The target is a Methanospirillum protein annotated as a plasmid stabilization system, or possibly one domain of it. The site is a patch of strands bordered by loops and helices, and the binder is a nanobody.

Target: MYTLHYSNHAKRALKNLDHQVGKRIYQILESIKENPRAHIEEMKRPKGAEILYKYRIGEYRVIMSLYDNELVVLVIDIGPRRIIYKKYGGKG

Starting nanobody, numbered sequentially: QVQLQESGGGLVQAGGSLRLSCAASGNTFSDKSMGWYRQAPGKEREFVAAIYDSGLTRYADSVKGRFTISRDNAKNTVYLQMNSLKPEDTAVYYCASNYGSYWGQGTQVTVSS

Modelled complex:
Amino acid sequence: MYTLHYSNHAKRALKNLDHQVGKRIYQILESIKENPRAHIEEMKRPKGAEILYKYRIGEYRVIMSLYDNELVVLVIDIGPRRIIYKKYGGKG
Amino acid sequence: QVQLQESGGGLVQAGGSLRLSCAASGNTFSDKSMGWYRQAPGKEREFVAAIYDSGLTRYADSVKGRFTISRDNAKNTVYLQMNSLKPEDTAVYYCASNYGSYWGQGTQVTVSS
């Protein structure tokens, strides 16, 4: 069973969302930690960078990393699709 | 833009210790992952250790129990304390930030038997 960790940036991003949207995203993330790899897509990254994943929730994207040895899902960023695309490039 | 400067490398006998430092400038340090990677001649760069703003730390299996990563947000600096060094730890050590998006130029660590 994976444990969810939230970066400080992701915590602020979640807090800044409309309350109902943030609550829904939180509940969905809690539901995926039993099998997170079934729900995520690997992002394209510069050579040598850590592998990051995106998870789609409506118009929003959740950026995360997974550490299988530690059984950790680290939520890195949360935001509307257009904002996430601007931050991370052609990662749709 | 993040700029990263490693220091503290050198020559040490097996069983010895070194402390690496990485000073970061440019972007906000406290919101970034910081990590150490290493590359020996003829090998691919490999993960060594990382520290995240959440408080999570991670280590490669080969260094667990011997290496400790820490950070000082007031100084925008991440450290790698390397104890019980082995010849196989010989490599160029690179500091990286933002999940490996930015890299320093590296510092050489040489462990003699």
């Amino acid at each position: 069973m994976y444990t969810l960790h939230y970066s400080n940036h992701a915590k602020r991003a979640l807090k800044n969302l409309d309350h109902q949207v943030g609550k829904r995203i939180y509940q969905i993330l809690e539901s995926i930690k039993e099998n997170p790899r079934a729900h995520i897509e690997e992002m394209k990254r510069p050579k040598g960078a850590e592998i990051l994943y995106k998870y789609r929730i409506g118009e929003y994207r959740v950026i995360m990393s997974l550490y299988d040895n530690e059984l950790v899902v680290l939520v890195i960023d949360i935001g509307p699709r257009r904002i996430i695309y601007k931050k991370y490039g052609g990662k749709g | 833009q993040v700029q990263l400067q490693e220091s503290g490398g050198g020559l040490v006998q097996a069983g010895g210790s070194l402390r690496l430092s990485c000073a970061a400038s440019g972007n906000t340090f406290s919101d970034k992952s910081m990590g150490w990677y290493r590359q020996a001649p003829g090998k691919e760069r490999e993960f060594v250790a990382a520290i995240y703003d959440s408080g999570l730390t991670r280590y490669a299996d080969s260094v667990k129990g011997r290496f400790t990563i820490s950070r000082d947000n007031a100084k925008n600096t991440v450290y790698l304390q390397m104890n019980s060094l082995k010849p196989e730890d010989t490599a160029v050590y690179y500091c990286a930030s933002n999940y490996g998006s930015y890299w320093g130029q590296g510092t050489q660590v040489t462990v003699s038997s």

The target's strands present Y67, L74 and I76, with the charged R12, R45 and E50 around them. The nanobody approaches mainly through CDR2 and Y99 in CDR3, and every mutation below is in the nanobody. All structures and binding effects are computed predictions, not measurements.

## Mutant 1: A50N, R58K

This CDR2 pair is predicted to bind more weakly than the starting design, our first baseline. N50 adds a hydrogen bond to the target's E50, while K58 trades arginine's salt bridge with target E70 for hydrogen bonds to S65 and the L66 backbone. Binder Y52 and L56 also lose contacts with target Y67, which may outweigh the gains.

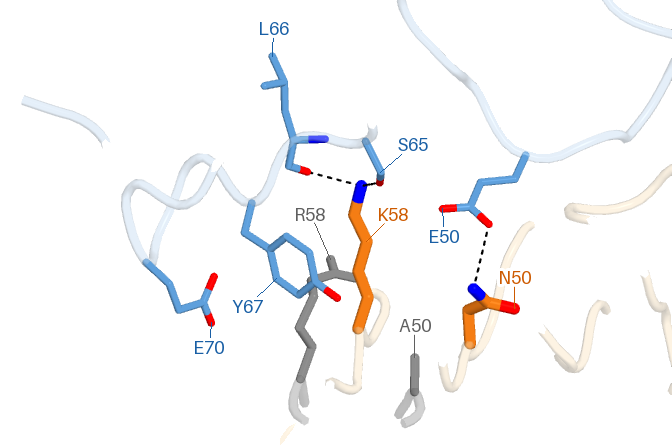
R58K and A50N near target E50, S65, L66, Y67 and E70, with old side chains gray, new ones orange and target residues blue. These views use one predicted model apiece and draw its polar contacts as dashes; only those that persist from model to model count as bonds in the text.

## Mutant 2: R58K

Alone, R58K is also predicted to bind more weakly. The arginine lies against target Y67 and pairs with E70. Lysine keeps the charge, but the model cannot place this complex reliably, so its contacts are unknown.

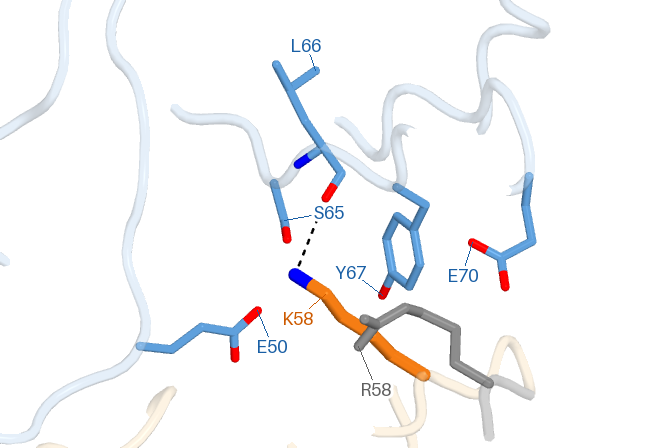
R58K with target S65, L66, Y67 and E70.

## Mutant 3: S54N, R58K, S101K

Together these are predicted to bind more tightly, and they become the baseline. In CDR2, S54 only grazes the target, whereas the longer N54 hydrogen-bonds to the target's Y6 backbone and rests against S7. K58 bonds to target S65 and L66 as in mutant 1. In CDR3, position 101 exchanges a hydrogen bond with target R45 for bonds to the K86 and K87 backbone. Since R58K alone fares worse, its companions probably matter, but their shares cannot be separated.

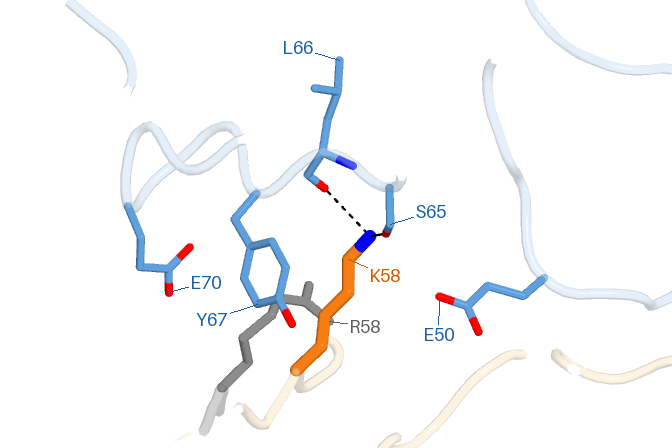
R58K beside target S65, L66, Y67 and E70.

## Mutant 4: Y52M, L56F, Y99V

Predicted binding is much weaker. M52 touches target L74 and I76 but lacks the hydroxyl that bonds to E50, and F56 shifts from target Y67 toward H5 and V72. The small V99 no longer reaches target E50, L52 or I76. Losing both tyrosine rings plausibly leaves the hydrophobic patch poorly covered.

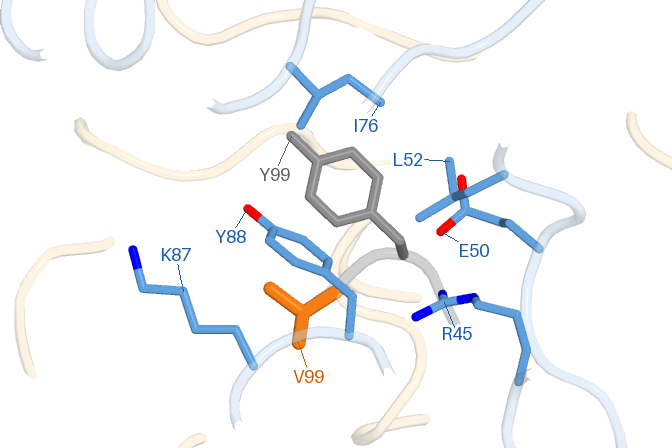
Y99V among target R45, E50, L52, I76 and Y88.

## Mutant 5: N54V, Y99T

This pair, too, is predicted to bind far more weakly. V54 still touches target S7, but has no amide to bond with the Y6 backbone. T99 sits against target K87 and Y88, abandoning E50, L52 and I76. Either loss could be responsible.

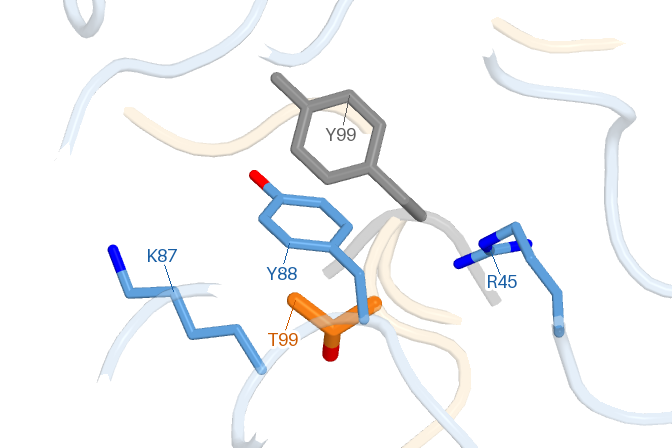
Y99T near target R45, K87 and Y88, with the old binder laid onto the new pose.

## Mutant 6: Y52D, T57Y, Y99K

The prediction is much weaker binding, with no trustworthy arrangement of the complex. In the baseline, both tyrosines cover nonpolar target side chains, and T57 bonds through its backbone to target Y67. Charges are likely poor substitutes for those rings, especially an aspartate near the target's acidic E50.

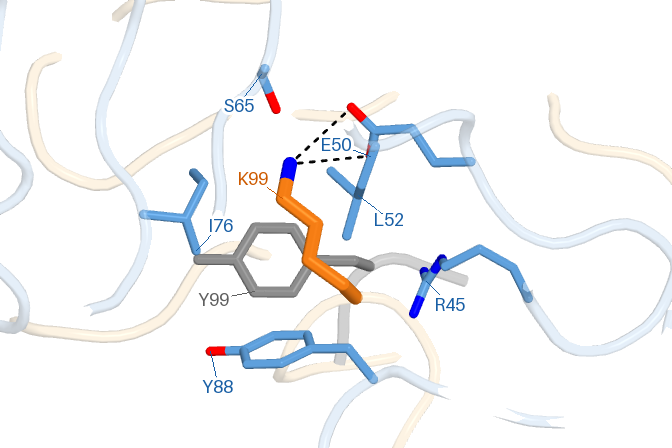
Y99K with target R45, E50, L52, I76 and Y88.

## Mutant 7: Y99F

Y99F is predicted to bind more tightly and joins the baseline. The ring stays on target L52, I76 and Y88, although this position's backbone bonds to R45 and E50 disappear. Framework F47 gains a backbone hydrogen bond with target G48. The ring evidently works without its hydroxyl, and the gain may come from a small repositioning of the binder.

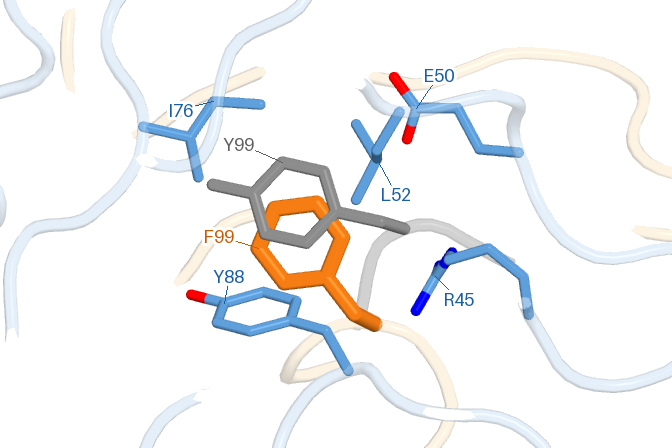
Y99F beside target E50, L52, I76 and Y88.

## Mutant 8: A50P, N54G

These CDR2 mutations are predicted to bind much more weakly, and the docking is uncertain. Glycine removes the side chain that bonds to the target's Y6 backbone. Alanine 50 hardly meets the target, but proline there could distort the strand leading into the loop.

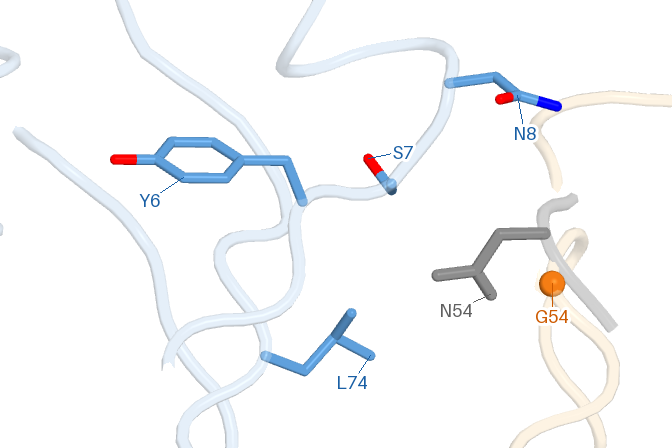
N54G near target Y6, S7, N8 and L74.

## Mutant 9: T57Q

Predicted binding is essentially unchanged, so the baseline keeps T57. Both residues hydrogen-bond to target Y67 through their backbone, which probably explains the indifference to this side-chain swap.

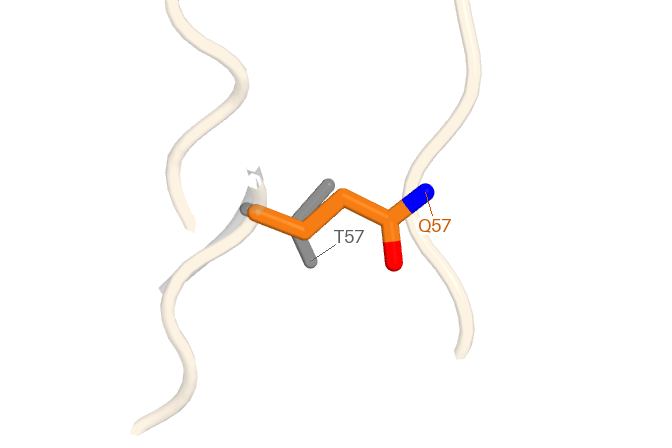
T57Q, with no target residue close enough to be drawn.

## Mutant 10: A50N

A50N on its own is predicted to bind more tightly and is carried forward. Asparagine, like alanine, only brushes target E50, and binder Y52 stops packing against that glutamate. The contacts do not explain the improvement. The same mutation was part of mutant 1, so a losing combination need not condemn its members.

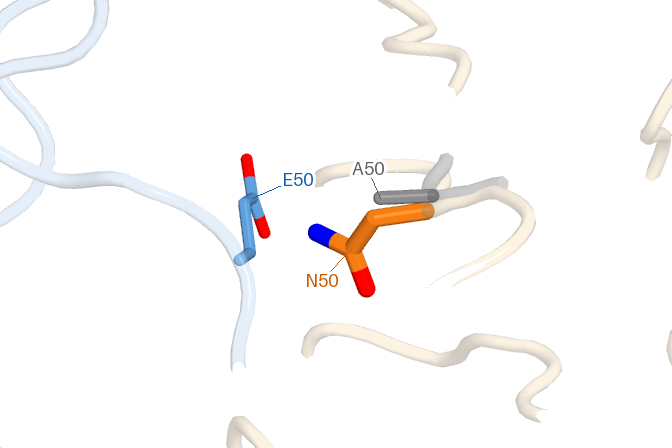
A50N next to target E50.

## Mutant 11: D53E

With D53E, the nanobody is predicted to bind far more weakly. In CDR2, D53 nestles against target S7 and N8 and hydrogen-bonds to the backbone of N8 and H9, at the start of a helix. E53 holds only N8, while binder N54 and T57 lose their bonds to target Y6 and Y67. The charge is identical, so the extra methylene probably pushes the loop out of position.

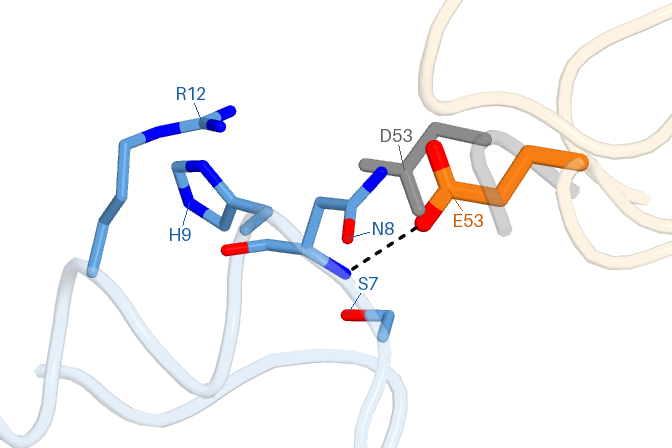
D53E with target S7, N8, H9 and R12.

## Mutant 12: F99Y

Restoring tyrosine leaves predicted binding about the same, and F99 stays. Y99 keeps target I76 and Y88, loses L52 and regains the backbone bond to R45. Phenylalanine's earlier advantage therefore seems to depend on context: with N50 present, either ring serves.

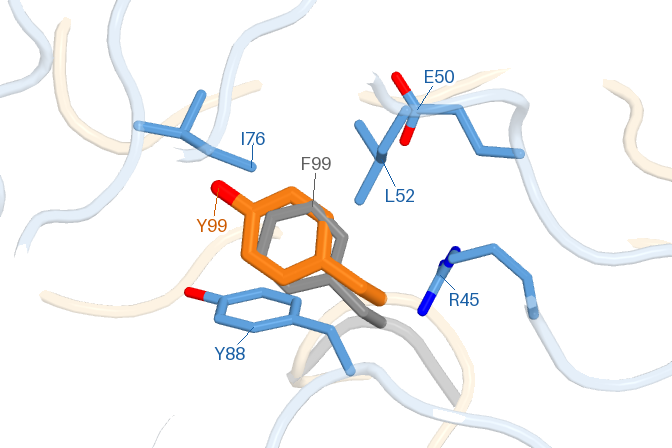
F99Y among target R45, L52, I76 and Y88.

## Mutant 13: D31S, Y52Q, F99L

This trio is predicted to bind much more weakly. In CDR1, S31 gives up the salt bridge with target R12. Q52 keeps target L74 but loses I76 and the hydrogen bond to E50. L99 covers target L52 and I76 and makes backbone bonds to R45 and E50, yet misses Y88. Binder F47 and T57 lose their backbone bonds as well, so blame is hard to assign.

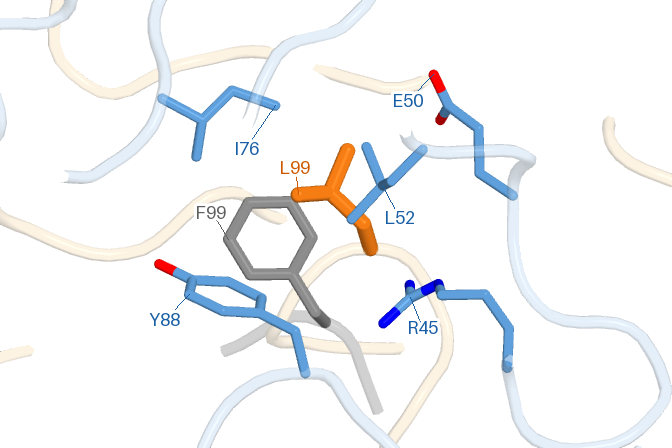
F99L with target R45, E50, L52, I76 and Y88.

## Mutant 14: T57Q, N98D

The pair is predicted to bind more tightly, and both enter the baseline. Q57 keeps the backbone bond to target Y67, and CDR3 position 98 has no persistent target contact before or after. T57Q was neutral on an earlier baseline, which hints at N98D, perhaps through loop shape or attraction to the target's basic residues. However, N98D is never tested alone, and no new contact accounts for the gain.

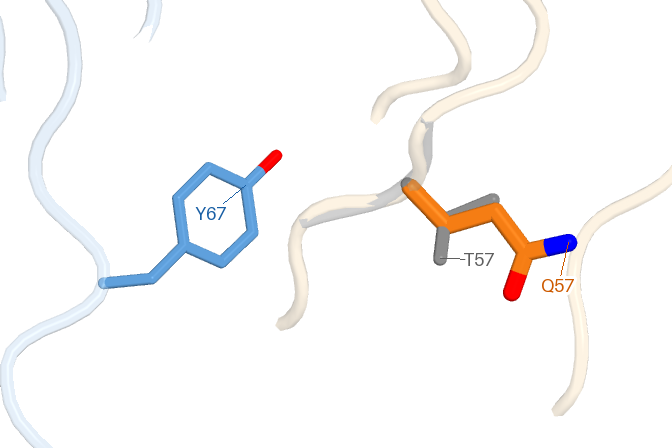
T57Q beside target Y67.

## Mutant 15: N54S, Q57T, K58R

Returning these positions to their starting residues gives much weaker predicted binding and no dependable pose. The mutations remove the asparagine that bonds to target Y6 and the lysine that bonds to S65 and L66. This suggests the design now relies on its revised CDR2, without showing which residue matters most.

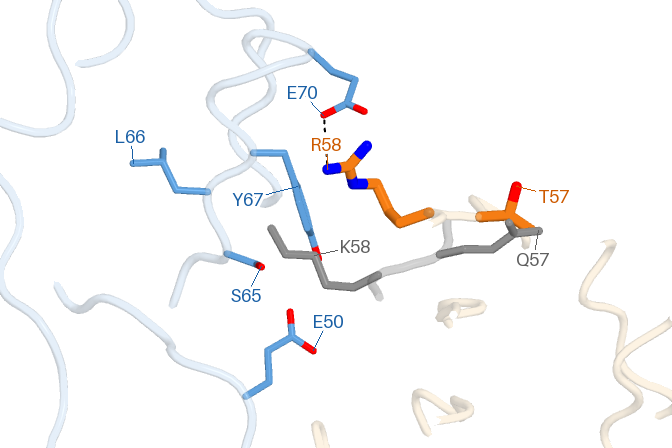
K58R and Q57T near target S65, L66, Y67 and E70.

## Mutant 16: N50Y, K58L

Here again the nanobody is predicted to bind far more weakly, and its placement is unresolved. Leucine cannot make lysine's hydrogen bonds to target S65 and L66. Tyrosine adds considerable bulk where N50 just grazes target E50, and may crowd the interface.

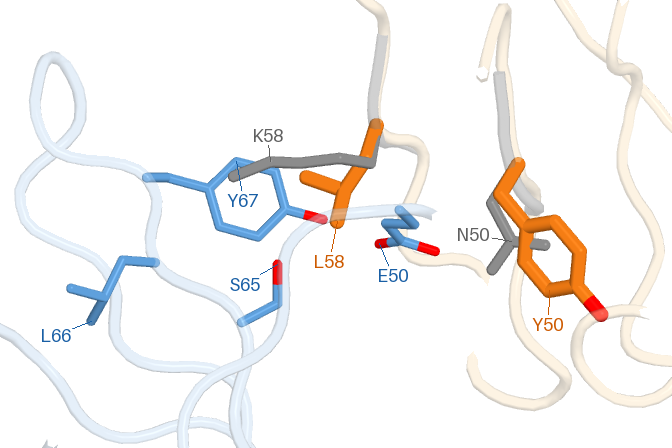
K58L and N50Y near target E50, S65, L66 and Y67, with the variant laid onto the earlier design's pose.

## Mutant 17: N50L, K58T, F99W

Much weaker binding is predicted for this combination. L50 makes as little contact as N50. T58 still touches target Y67 but loses the bonds to S65 and L66, a plausible cost. W99 retains target L52, I76 and Y88 and adds E50, so these contacts alone give no reason to blame the larger ring.

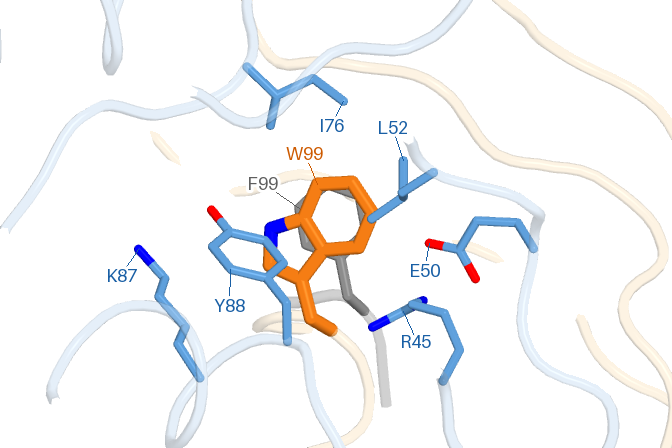
F99W among target E50, L52, I76 and Y88.

## The overall best

Mutant 14 is the best design, carrying A50N, S54N, T57Q, R58K, N98D, Y99F and S101K. It is predicted to bind much more tightly than the start, with a confidently modelled interface.

Final sequence: QVQLQESGGGLVQAGGSLRLSCAASGNTFSDKSMGWYRQAPGKEREFVANIYDNGLQKYADSVKGRFTISRDNAKNTVYLQMNSLKPEDTAVYYCASDFGKYWGQGTQVTVSS

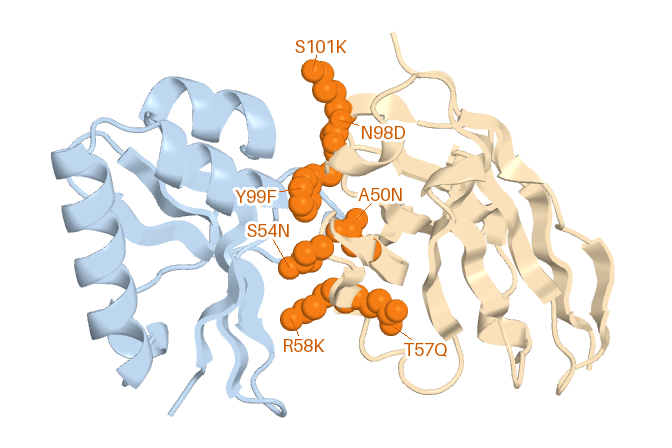
The whole final complex, with the target pale blue, the binder pale orange and side chains that differ from the start as orange spheres.

## What this target wants

The predictions favor aromatic rings over the hydrophobic patch: phenylalanine or tyrosine at binder 99 against target I76 and Y88, and binder Y52 on L74 and I76, with hydrogen bonds to E50 and S65. Binder L56 adds cover on target L74.

Around that patch, they favor polar side chains that reach the target's backbone: D53 for N8 and H9, N54 for Y6, and K58 for L66 as well as S65. K58 is favored only alongside other changes. Binder positions 47 and 57 bond through their own backbone, and N50 and D98 belong to the best design without clear direct contacts.

The clearest thing to avoid is lengthening D53 to glutamate. Combinations that replace the rings at 52 or 99 with nonaromatic residues, remove N54 or the established K58, or put proline or bulk at 50 are also predicted to bind much more weakly, although those mutations are never isolated.